Designing a small binder for acyl carrier protein

A serine at the tip of a helix marks this site on acyl carrier protein from Bacillales. In this family, that serine normally bears the arm that carries acyl chains.

The target sequence is MREHDFIAELTDLLEVEPSEFNDTYVLEENENWDSLAHVSVVAMIDEHFGLSLEYRDLRHCKTLGELLKLIEAKTASHAGVSTTP

The starting binder, 72 residues long, is SSKIKLFKSKEELLTASLKNMTKEALVALAEFNFEEKGLSLKEREKAIRRNGYIFRKYGFSPEEIIEEIKKQ

Computed backbone of the complex, before any changes:
Amino acid sequence: MREHDFIAELTDLLEVEPSEFNDTYVLEENENWDSLAHVSVVAMIDEHFGLSLEYRDLRHCKTLGELLKLIEAKTASHAGVSTTP
Amino acid sequence: SSKIKLFKSKEELLTASLKNMTKEALVALAEFNFEEKGLSLKEREKAIRRNGYIFRKYGFSPEEIIEEIKKQ
Repeated sequence: MREHDFIAELTDLLEVEPSEFNDTYVLEENENWDSLAHVSVVAMIDEHFGLSLEYRDLRHCKTLGELLKLIEAKTASHAGVSTTP
Repeated sequence: SSKIKLFKSKEELLTASLKNMTKEALVALAEFNFEEKGLSLKEREKAIRRNGYIFRKYGFSPEEIIEEIKKQ
């Protein structure tokens, strides 16, 4: 639910067709994926997921799949649930 | 705070808390981004409109931000 709303806003920001925006989409190839977009996305993530990410966290995400994986990992951590052995 | 040292680097600006973003900070972020990319005035306006979400979130229209950028 939150992920779908986030994806929709992200596609609007990057001006990407939703049908092309999947886990393998390379964010770095989108010219709109710049420093200003990174801050906008940090704000979106805070609003949609209640997470306080940093620009550095986003820089390491080359694809949409990596970004969603980061959000998933951070969400699990903030919920106080650890799956590490 | 009376001293407008908006930010020394893009990294410093990007690590600031988004809960306390001021108009000056948002403008500084945009200017750093535009200077890094070498954007023309037209390209800057387009980028601000595309990123309208972040500005509206803090109570500023894209037009307000564009005017601030133009008033260099």

Every structure and outcome here is a computed prediction, with nothing measured in an assay. The serine is target S35, followed by hydrophobic L36 and V39 and flanked by acidic residues. Changes are always in the binder, and each trial is compared with the current lead, initially the starting design.

How would E11->D/F55->R change engagement with the target? Binder E11 grazes target R56, and binder F55 rests on target L36. The pair is predicted to weaken it. D11 forms a salt bridge with target R59, but R55 finds no steady partner. Losing a hydrophobic contact may outweigh the new charge pair.

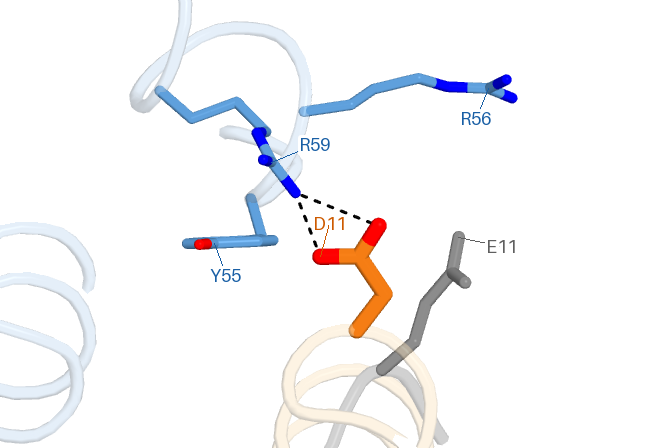
E11->D near target Y55, R56 and R59, with the old side chain gray, the new one orange and target residues blue. Each close-up shows one of several predicted models, with close polar atoms joined by dashes; the text counts only contacts that most of the models share.

Does M21->A/K46->R undermine what the current lead does well? Neither binder residue, in a loop and helix 3 respectively, touches the target steadily. No, the modelled result builds on it, and both changes are kept. A21 stays clear, while R46 forms a salt bridge with target E15. Arginine's reach may help, though its share is not isolated.

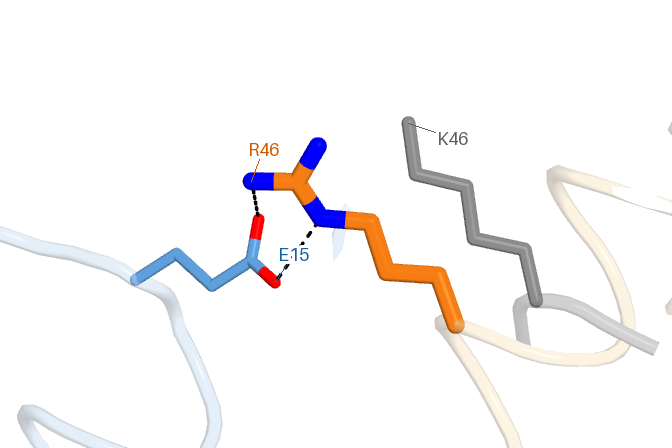
K46->R beside target E15.

Is L13->A/S17->A better, worse or the same for binding? In the binder's first helix, L13 has no steady contact and S17 skims target V39. It is predicted to be better, and both changes carry forward. A17 now nestles against target V39, while A13 stays out of contact. Alanine suits both a helix and a nonpolar neighbour, which may explain the gain.

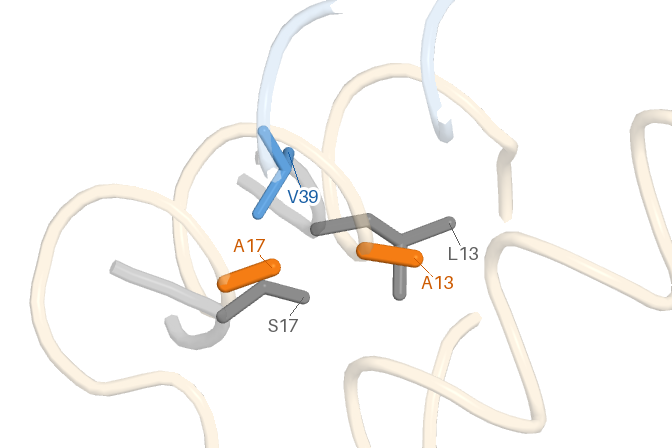
L13->A/S17->A with target V39.

Does N51->Q/K57->R tend to improve or spoil binding? In helix 3, binder N51 touches target L13 and L36, while binder K57 meets target A43 and pairs with E47. The prediction is that it spoils binding. Q51 adds a hydrogen bond to target S40 and R57 a salt bridge to target D46, though binder N33 loses its bond to target S35. These contacts do not clearly explain the decline.

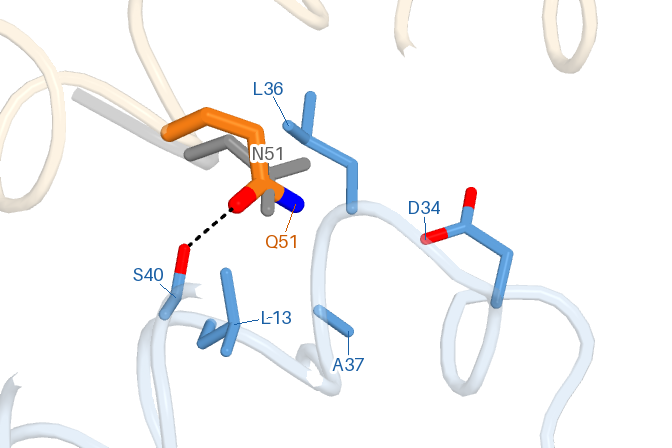
N51->Q among target L13, L36 and S40.

Is L29->Q/K37->Y worth pursuing? In helix 2, binder L29 covers target S35, L36 and V39, and binder K37 bonds to the target's E31 backbone and D34 side chain. No, predicted binding is far worse. No reliable bound arrangement emerges, so new contacts cannot be read. Giving up a hydrophobic side chain and a positive charge together may be too much.

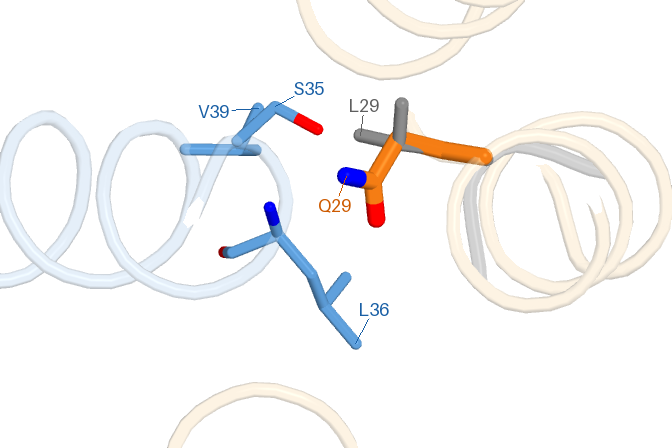
L29->Q laid onto the earlier design's pose, near target S35, L36 and V39.

How would N33->I affect engagement? Binder N33, in helix 2, touches target D34 and hydrogen-bonds to S35. Computed engagement is about the same, so asparagine stays. Isoleucine lies against target D34, S35 and L36, perhaps making up for the hydrogen bond with nonpolar contact.

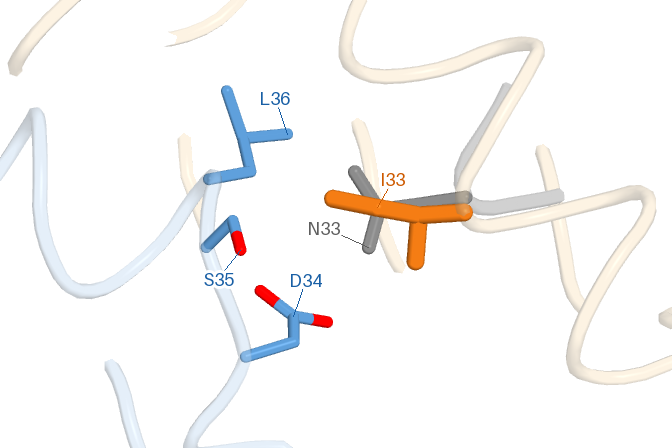
N33->I with target D34, S35 and L36.

Does L29->I/Y53->K undermine the current lead? Binder L29 spans target S35, L36 and V39, and binder Y53, in helix 3, lies over target A43, M44 and E47, hydrogen-bonding to the last. Yes, predicted binding falls. K53 forms salt bridges with target E9 and E47, but I29 no longer reaches target V39. Either the altered branching or the lost ring could be responsible.

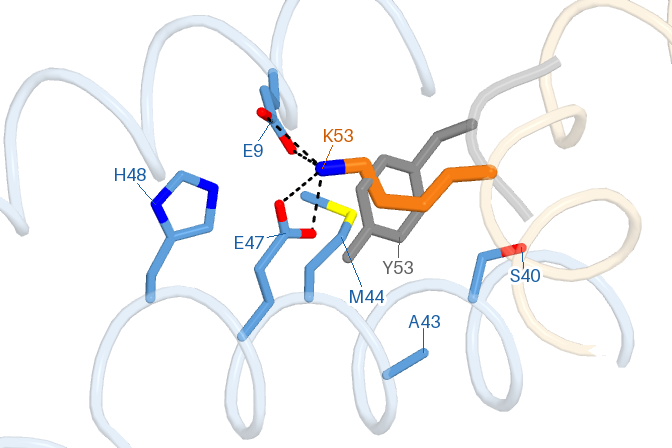
Y53->K near target E9, A43, M44 and E47.

Is L18->R/K37->R better, worse or the same? Binder L18, in helix 1, contacts target V39, V42 and Y55, while binder K37 holds target E31 and D34. It is expected to bind worse. R37 adds a salt bridge to target E31, but R18 keeps only target Y55. A charged group probably suits the valine patch poorly.

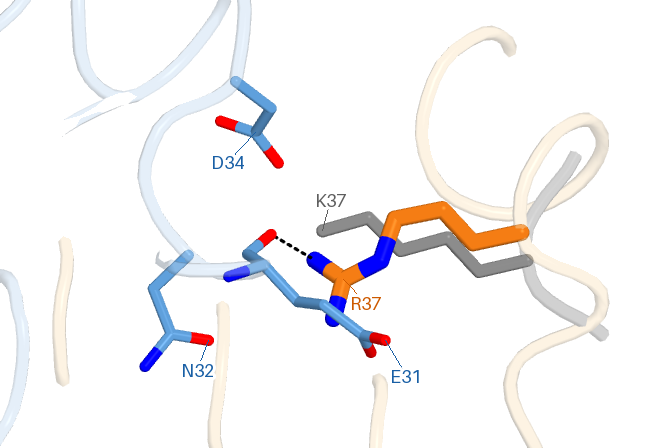
K37->R beside target E31, N32 and D34.

Does Y58->L improve or spoil binding? Binder Y58 sits in helix 3 with no steady target contact. It improves predicted binding and joins the current lead. Leucine makes no steady contact either, and binder K57 slips off target A43. The contacts offer no explanation, so the effect may lie within the binder's fold.

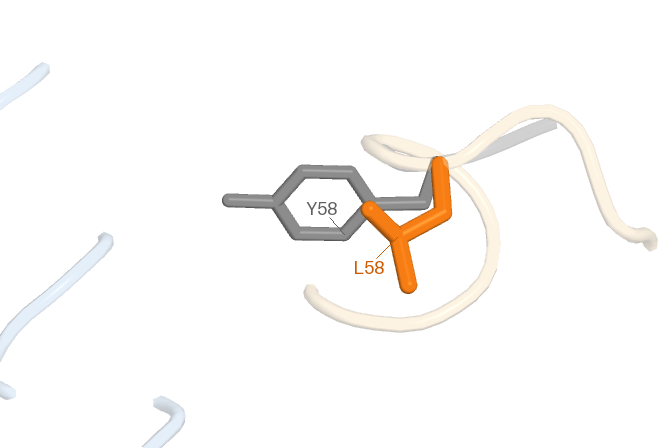
Y58->L, with no target residue close enough to draw.

Is N33->E/R50->Q worth pursuing? Binder N33 bonds to target S35, and binder R50, in helix 3, touches target E15 and hydrogen-bonds to N32 and the L13 backbone. No, modelled binding is worse. E33 still bonds to the serine but puts negative charge beside target D34, and Q50 retains only target E15. Both changes plausibly fit this acidic surface less well.

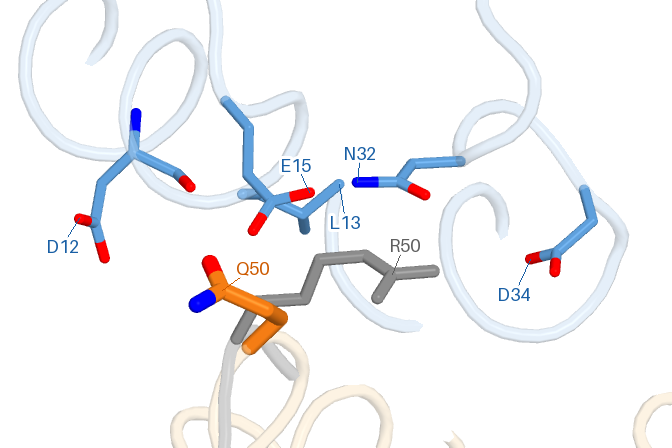
R50->Q near target L13, E15 and N32.

How would A47->S/Y53->K change engagement? Binder A47, in helix 3, has no steady partner, while binder Y53 contacts target E9, A43, M44 and E47. The pair is predicted to strengthen it, and both are kept. S47 only brushes target L36, while K53 touches target M44 and forms salt bridges with E9 and E47. Lysine seems suited to these acids, but it also appeared in a losing pair, so its companion change or the background probably matters.

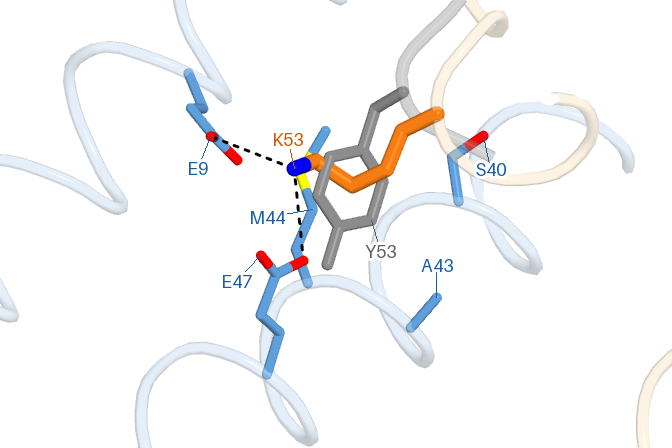
Y53->K with target E9, M44 and E47.

Does L26->F undermine the current lead? Binder L26, in helix 2, lightly touches target L36 and V39. Yes, predicted binding drops sharply. F26 presses on target V39, but binder L14 and N33 lose their hold on target S35. The larger ring may push the interface out of register.

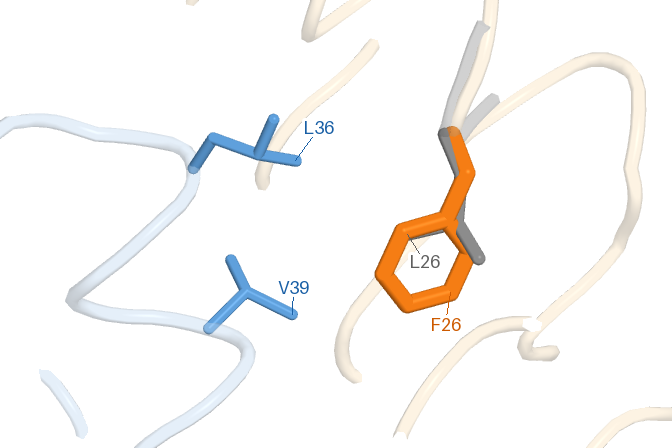
L26->F beside target L36 and V39.

Is K37->Y alone better, worse or the same? Binder K37 hydrogen-bonds to the target's E31 backbone and pairs with D34. Computed binding is worse. Tyrosine merely grazes target D34, suggesting that the lysine's charge and hydrogen bond are useful. The steeper fall with L29->Q hints that glutamine also hurt, though the background differed.

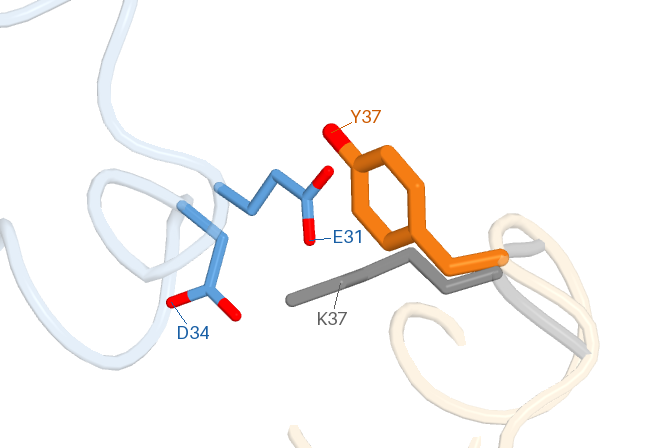
K37->Y near target E31 and D34.

Does L29->N/R46->E improve or spoil binding? Binder L29 rests on target S35 and L36, and binder R46 pairs with target E15. It is predicted to spoil binding badly. N29 bonds to the target's L36 backbone, while E46 has no steady contact. Lost hydrophobic cover and a reversed charge are both plausible causes.

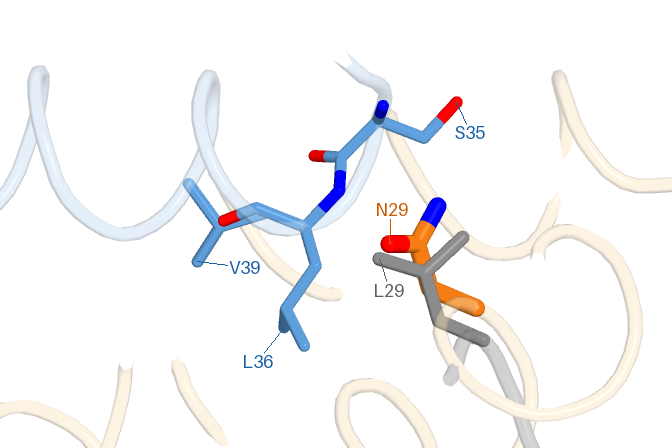
L29->N with target S35, L36 and V39.

Is A30->P/I54->S worth pursuing? Binder A30, in helix 2, touches target L36, and binder I54, in helix 3, covers target L36, V39 and S40. No, it is expected to bind far worse, and its placement on the target is uncertain. Proline may distort the helix, while serine removes nonpolar bulk from the centre of the interface.

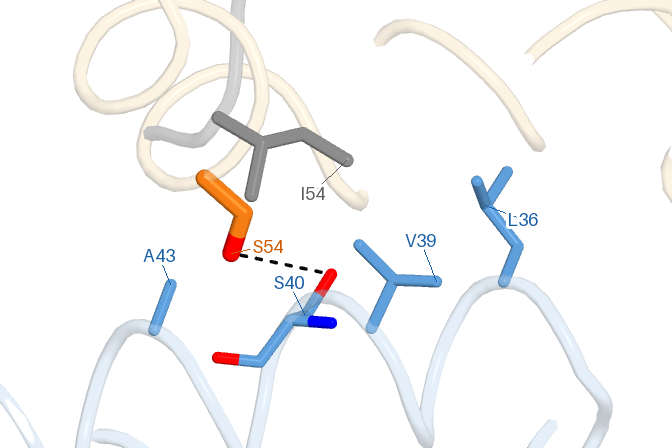
I54->S near target L36, V39, S40 and A43.

How would N33->S/N51->Y affect engagement? Binder N33 bonds to target S35, while binder N51 touches target L36 and bonds to S40. Predicted engagement weakens greatly. S33 hardly reaches target D34, and Y51 bonds to that aspartate instead of target S40. Binder K53 also leaves target E9 and E47 for D12, suggesting a shifted helix.

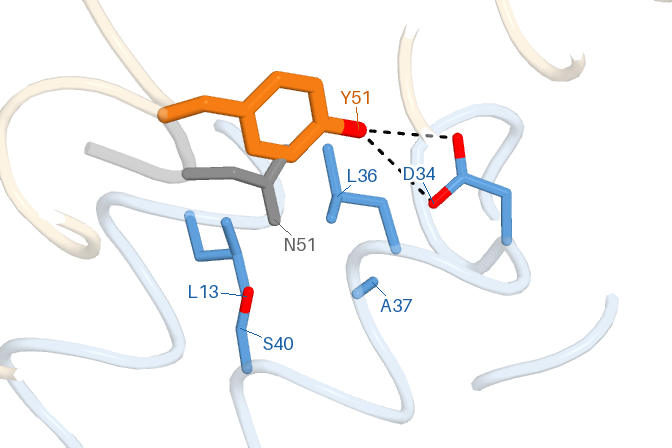
N51->Y among target L13, D34, L36 and S40.

Does R50->M/N51->L undermine the current lead? Binder R50 hydrogen-bonds to target N32 and the L13 backbone, and binder N51 to target S40. Yes, the modelled loss is large. M50 still touches target E15 and N32, and L51 touches target L36, but neither can make those hydrogen bonds. This part of the site seems to need polar partners.

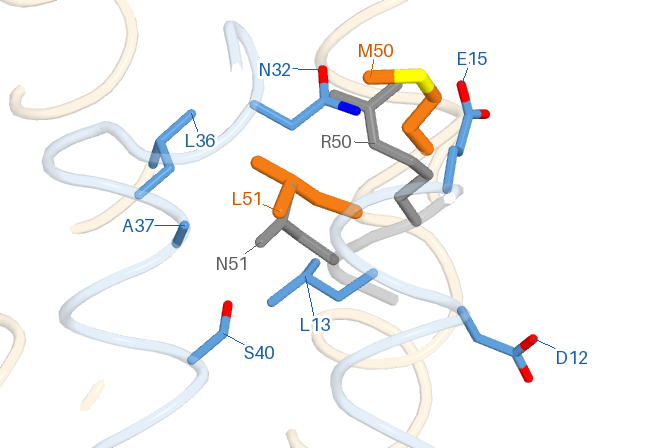
R50->M/N51->L near target L13, E15, N32, L36 and S40.

The best design overall carries L13->A/S17->A/M21->A/K46->R/A47->S/Y53->K/Y58->L. It is predicted to bind far better than the starting design, with a confidently modelled interface.

Its sequence is SSKIKLFKSKEEALTAALKNATKEALVALAEFNFEEKGLSLKERERSIRRNGKIFRKLGFSPEEIIEEIKKQ

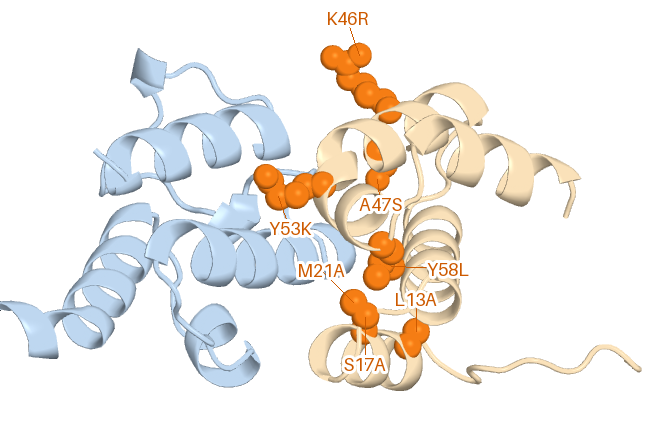
The final complex, with the target pale blue, the binder pale orange and side chains that differ from the start as orange spheres.

What does this target want from a binder? The predictions favor a hydrophobic centre, with binder L29, A30 and I54 around target L36, and binder L14 and L18 against target Y55, the latter also covering V39. They favor positive charges around it: binder K37 for target D34, R46 for E15, and K53 for E9 and E47. Binder R50 and N51 supply hydrogen bonds to target N32, the L13 backbone and S40, while position 33 accepts asparagine or isoleucine beside target S35. Leucine is preferred to tyrosine at binder position 58, without steady target contact.

The clearest things to avoid are phenylalanine at binder position 26 and tyrosine at 37. Paired changes also argue, less directly, against polar residues at 18, 29 or 54, acids at 33 or 46, proline at 30, and nonpolar replacements at 50 and 51.